# Editing a helical minibinder against KhpA

The surface this minibinder covered on KhpA, an RNA-binding protein from Clostridia, was formed by helices from two separate stretches of the target chain. Leucine, valine and alanine side chains gave it a nonpolar floor, bordered by charged residues, most of them lysines. The 85-residue binder laid its first two helices across this patch.

Target sequence: MKELLKTVVKPLLHHPEELQIEESREGKKIKLEVKVDPDDMGRIIGKGGKRANAIRSVMKAKGTIDGVRIIVDIVE

Starting binder: SLRNAKDTLLIKEARAFEALMKIPEDSPQAIKLHGQLYDHIYLMVDYANDLNNGDYIGAAKKVKQGTKMIKKIEKGLAKAIRDHQ

Predicted structure:
Amino acid sequence: MKELLKTVVKPLLHHPEELQIEESREGKKIKLEVKVDPDDMGRIIGKGGKRANAIRSVMKAKGTIDGVRIIVDIVE
Amino acid sequence: SLRNAKDTLLIKEARAFEALMKIPEDSPQAIKLHGQLYDHIYLMVDYANDLNNGDYIGAAKKVKQGTKMIKKIEKGLAKAIRDHQ
């Protein structure tokens, strides 16, 4: 899950080297905590949260394929 | 149904992002395909808005457009993967 999320997000970033993703699992729930450089925070969220919602939609669809529930949390 | 078509397109989108991992991320092909995948997601958001507004004709047009877009993306992915094998 972490590597797919990197592929989705990394090209959007001015500072891809600061991208950190922490993956944790509780049963069939997978939580991905995403940290980016502060200068990239607006870029990953997008106007009205549109890009964050797009990222979550892709990961939700991947969860459907694998039979797991994926939660993406964009944190500071 | 329109709901099933959207779910199918989003599954294809996720699989397309996985396939994109097989191509060098800084290549022109990968950059273009990444942008096309985001264009496709944004079209699916517009589709959901059409459904919420009761614009079923608009929604059906957007699913048809999204189907064409994902087929083009899948062809571009297949070619790019072959070119890097």

All structures and effects on binding described here were computed rather than measured, so they may be mistaken. Each mutant carried one binder edit and was compared with the template, meaning the best design up to that point.

## M21→F

The first mutant replaced M21, on binder helix 1, with phenylalanine. The methionine had rested against the target's E3, L4 and T7.

This edit was predicted to weaken binding sharply, so the starting design remained the template. F21 reached the same three residues, which left the loss unexplained by contacts alone. Possibly a flexible methionine could follow this surface in a way that a rigid ring could not.

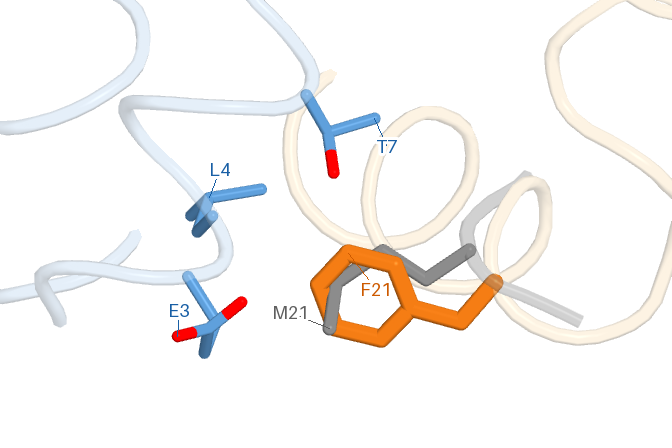
M21→F beside target E3, L4 and T7, with the old side chain in gray, the new one in orange and target residues in blue. Each close-up shows one of several predicted models, with close polar atoms joined by dashes; the text counts only contacts that most of the models share.

## L43→V

On helix 2, L43 was shortened to valine. The leucine had made no lasting contact with KhpA.

Predicted binding hardly moved, and the edit was not kept. V43 also stayed clear of the target, so the change in shape probably had little bearing on the interface.

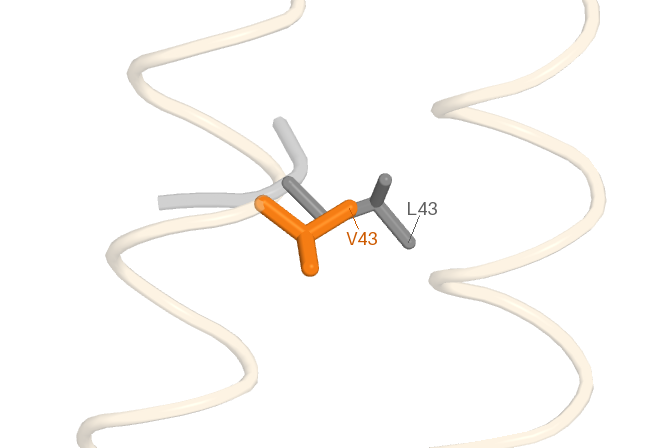
L43→V, with no target residue near enough to be drawn.

## Y38→M

Y38, also on helix 2, was changed to methionine. The tyrosine had leaned on target L12 and formed a hydrogen bond to the backbone of target V8.

The methionine was predicted to strengthen binding, and this mutant became the template. M38 held on to L12 but gave up the hydrogen bond, while farther along the helix binder D46 gained a salt bridge to target K50. A slimmer, more pliable side chain may have let helix 2 settle more comfortably. An interface hydrogen bond can be worth little on balance, because both partners must shed water to form it.

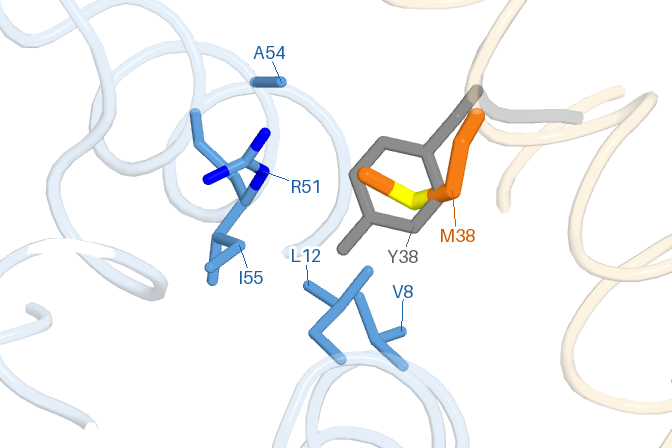
Y38→M among target V8, L12, R51, A54 and I55.

## E18→W

Tryptophan went in for E18 on helix 1. The glutamate had lain against target L4 and K62, forming a salt bridge with the lysine.

Binding was predicted to weaken greatly, and E18 stayed. The mutant could not be placed reliably on the target, so its contacts were unknown. The edit removed the negative charge facing K62 and added considerable bulk, and either could have been responsible.

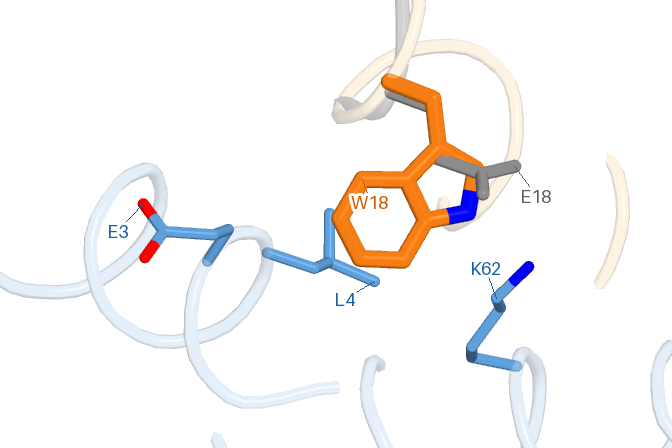
E18→W, with the mutant laid onto the template's pose near target E3, L4 and K62.

## H34→I

This mutant put isoleucine in place of H34 on helix 2. The histidine had hydrogen-bonded to the backbone of target V8 and nestled against target P11 and L12.

The prediction was for much weaker binding, and the edit was dropped. No dependable bound arrangement emerged. An isoleucine side chain cannot form hydrogen bonds, and its branched shape differs from a flat ring, so it probably failed to reproduce the histidine's mix of polar and packing interactions.

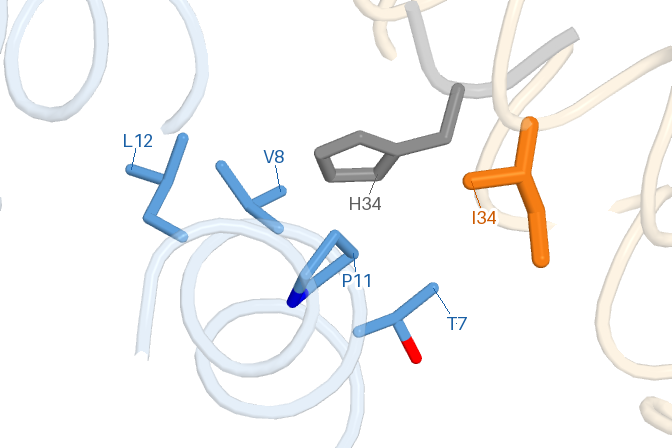
H34→I alongside target T7, V8, P11 and L12.

## E13→D

E13 on helix 1 became aspartate, which has the same charge and one less methylene group. The glutamate had only grazed target V58.

The shorter acid was predicted to strengthen binding, and D13 joined M38 in the template. It too merely brushed V58, and elsewhere binder V45 lost a contact with target K50. Neither observation explained the gain.

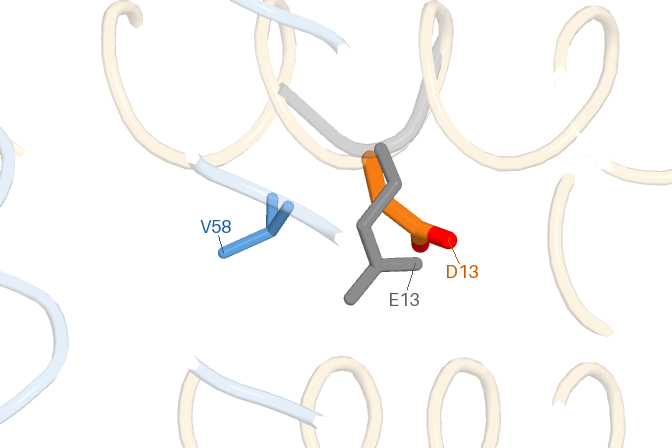
E13→D next to target V58.

## L10→V

About one turn earlier on helix 1, L10 was exchanged for valine. The leucine had sat against target S57.

Binding was predicted to stay much the same, so the template kept L10. V10 touched both S57 and A61 of the target, while binder I11 picked up target A61 and binder H34 added packing against target V8. These extra contacts may have been too light to matter.

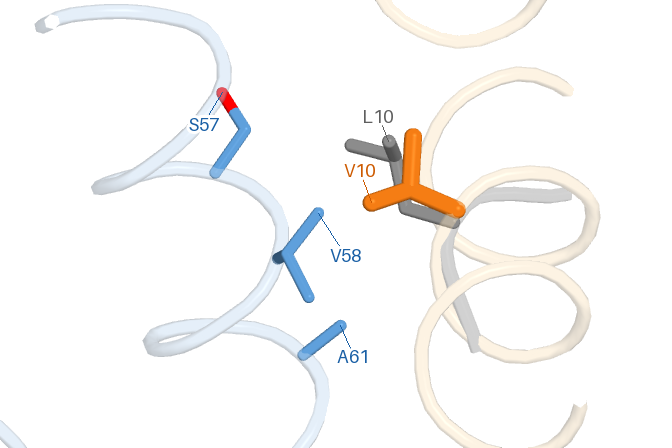
L10→V with target S57, V58 and A61.

## R3→Q

Near the binder's N-terminus, R3 on helix 1 was replaced by glutamine, removing a positive charge. The arginine had no regular partner on the target.

The edit made no appreciable difference to predicted binding and was left behind. Q3 found no partner either, suggesting that this position lay too far out for its charge to count.

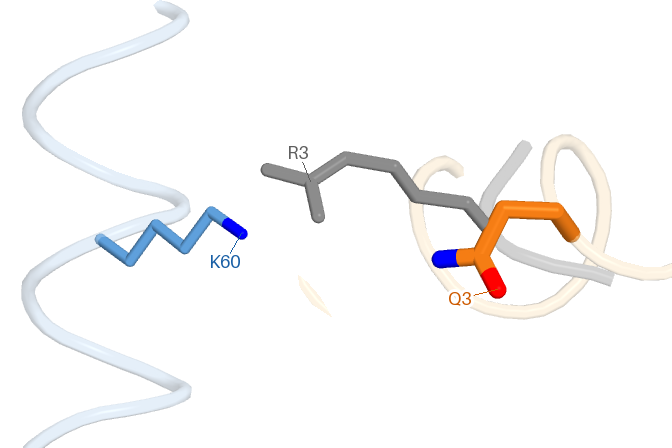
R3→Q, shown with target K60.

## Y42→M

Methionine was tried in place of Y42 on helix 2. The tyrosine had covered target K50, R51 and A54 and made a hydrogen bond to R51.

Predicted binding was about level with the template's, and Y42 was retained. M42 touched only K50, while binder V45 gained a contact with target A54. That may have offered some compensation, or the tyrosine's interactions may have contributed less than their extent suggested.

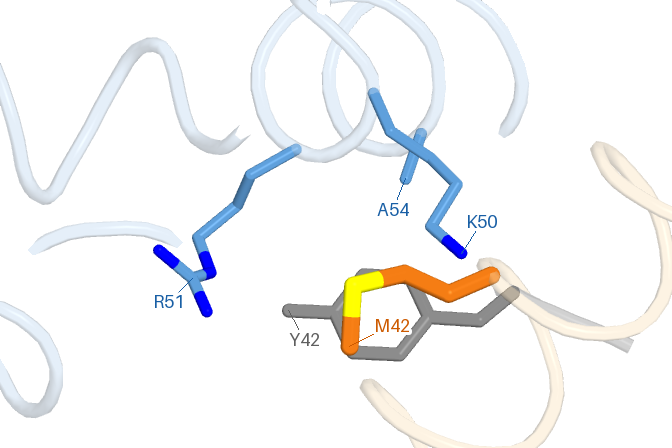
Y42→M near target K50, R51 and A54.

## E18→I

Here E18 on helix 1 became isoleucine. In the template, the glutamate still touched target L4 and paired its charge with target K62.

Isoleucine was predicted to weaken binding severely and was discarded. As with tryptophan, the binder's position on the target was uncertain. Since both a large aromatic and a compact aliphatic residue fared badly, loss of the salt bridge was a likelier common cause than bulk alone.

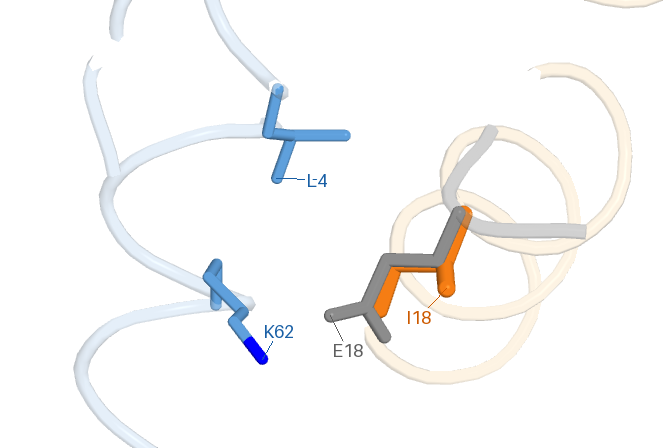
E18→I, with the mutant superimposed on the template's pose beside target L4 and K62.

## I41→L

I41 on helix 2 was switched to its isomer, leucine. The isoleucine had pressed against target A54 and V58 in the nonpolar floor of the site.

This change was predicted to strengthen binding, giving a template with D13, M38 and L41. The leucine met the same two residues, and one turn away binder V45 gained contacts with target K50 and A54. Leucine branches farther from the backbone and generally suits helices better than isoleucine, so it may have improved the seating of this part of helix 2.

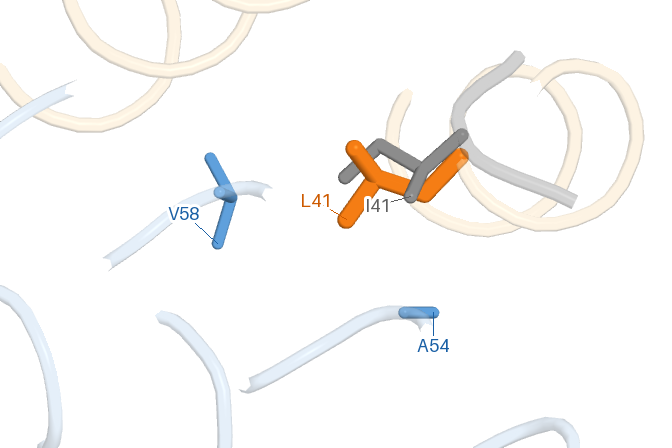
I41→L facing target A54 and V58.

## G35→A

A methyl group was added to helix 2 by turning G35 into alanine. The glycine had not engaged the target in any consistent way.

The mutant was predicted to bind about as well as the template, which stayed unchanged. A35 likewise lacked a stable target contact. Alanine usually stabilizes a helix relative to glycine, but any such benefit was apparently too small to register.

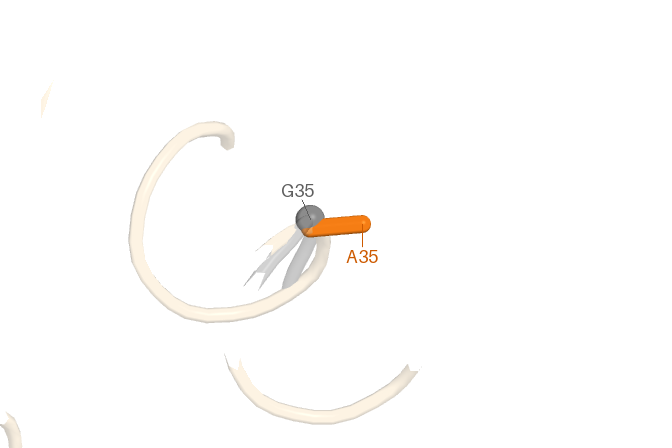
G35→A, with no target residue within drawing range.

## F17→M

F17 on helix 1 was changed to methionine. Its ring had spanned target V8 and V58, one from each stretch of the site.

The edit was predicted neither to strengthen nor to weaken binding noticeably, and F17 remained. M17 kept V8, lost V58 and reached target L4 and T7 instead. One set of largely nonpolar contacts seemed able to stand in for another.

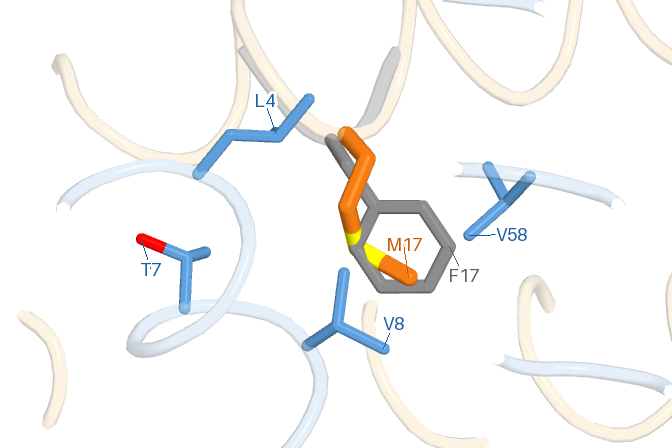
F17→M amid target L4, T7, V8 and V58.

## L43→V on the later template

L43→V was tried again, now alongside D13, M38 and L41. This helix 2 leucine still had no persistent contact with KhpA.

Once more, predicted binding was essentially unchanged, and the edit was not adopted. V43 remained off the interface, so the intervening edits had apparently given this position no new role.

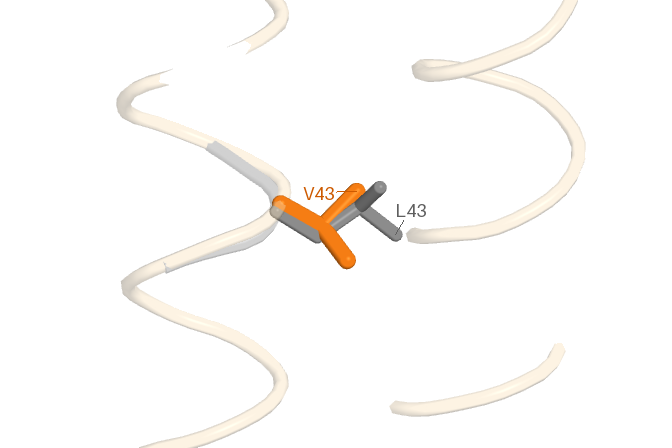
L43→V on the later template, with no target residue close enough to appear.

## R15→K

Lysine replaced R15 on helix 1, preserving the positive charge. The arginine had lain along target I65.

No real shift in binding was predicted, so R15 stayed. K15 rested on I65 as well. Both side chains have a hydrocarbon stem, which was probably what the isoleucine needed from them.

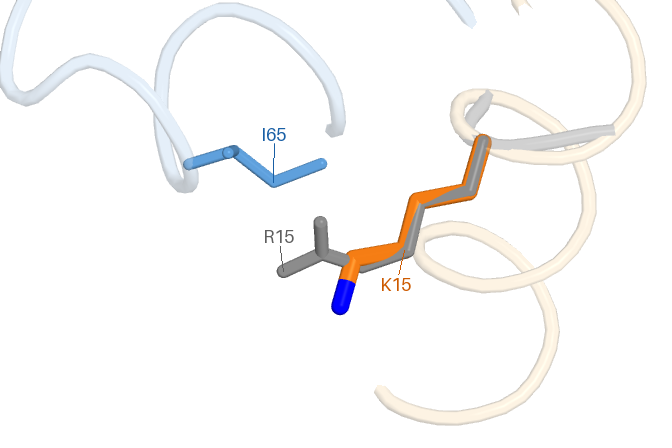
R15→K beside target I65.

## L41→P

L41 on helix 2 was changed to proline. The leucine had been in contact with target A54 and V58.

Proline was predicted to weaken binding by a wide margin, and the template kept leucine. P41 still touched both residues, although binder Y42 lost its contact with A54. Proline lacks the backbone NH needed for helical hydrogen bonding, so strain in helix 2 was a plausible cause, perhaps together with the shorter side chain.

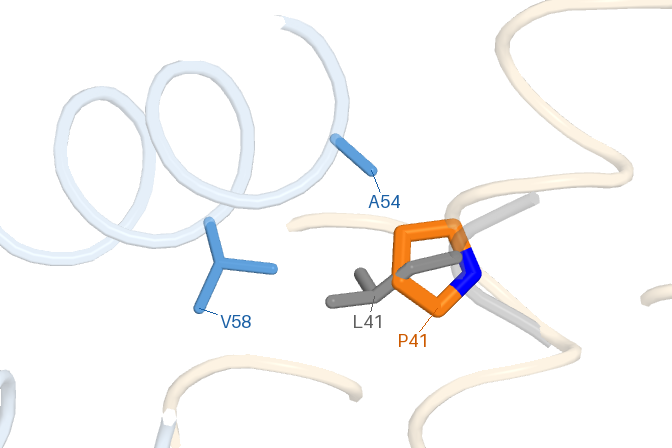
L41→P opposite target A54 and V58.

## V45→K

V45 on helix 2 became lysine. The valine had fitted against target K50, N53 and A54.

Binding was predicted to hold roughly steady, and the edit was not taken up. K45 touched only N53. Binder D46 lost its salt bridge to target K50, and binder H34 lost a hydrogen bond to the backbone of target T7. The contacts did not explain why these losses cost so little, though neither bond appeared essential.

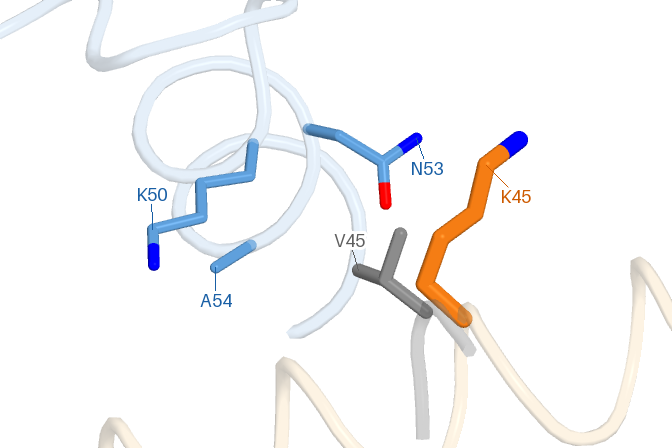
V45→K near target K50, N53 and A54.

## The resulting design

The best design combined Y38→M, E13→D and I41→L, and was predicted to bind far more strongly than the starting binder.

Final sequence: SLRNAKDTLLIKDARAFEALMKIPEDSPQAIKLHGQLMDHLYLMVDYANDLNNGDYIGAAKKVKQGTKMIKKIEKGLAKAIRDHQ

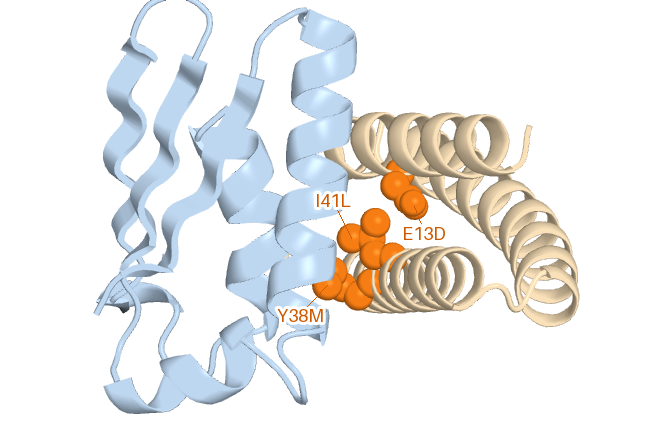
The whole final complex, with KhpA in pale blue, the binder in pale orange and the side chains that differ from the start as orange spheres.

## What the predictions favored against KhpA

In the confidently modelled final complex, binder F17, M21, M38 and L41 covered the nonpolar floor, with L10, I11, A14 and R15 along the target's S57 to I65 stretch. The predictions favored methionine over the aromatic tried at binder positions 21 and 38, leucine over isoleucine at 41, and either phenylalanine or methionine at 17.

Among the binder's polar residues, they favored E18 facing target K62, H34 beside the backbone of target V8 and, for unclear reasons, aspartate at 13. Binder E25 and D46 also formed salt bridges, with target K10 and K50 respectively, but neither was edited. Binder positions 10, 15, 42 and 45 each tolerated the replacement tried, and edits off the interface at 3, 35 and 43 brought no clear gain. The changes to avoid, according to the predictions, were a nonpolar residue at 18, phenylalanine at 21, isoleucine at 34 and proline at 41.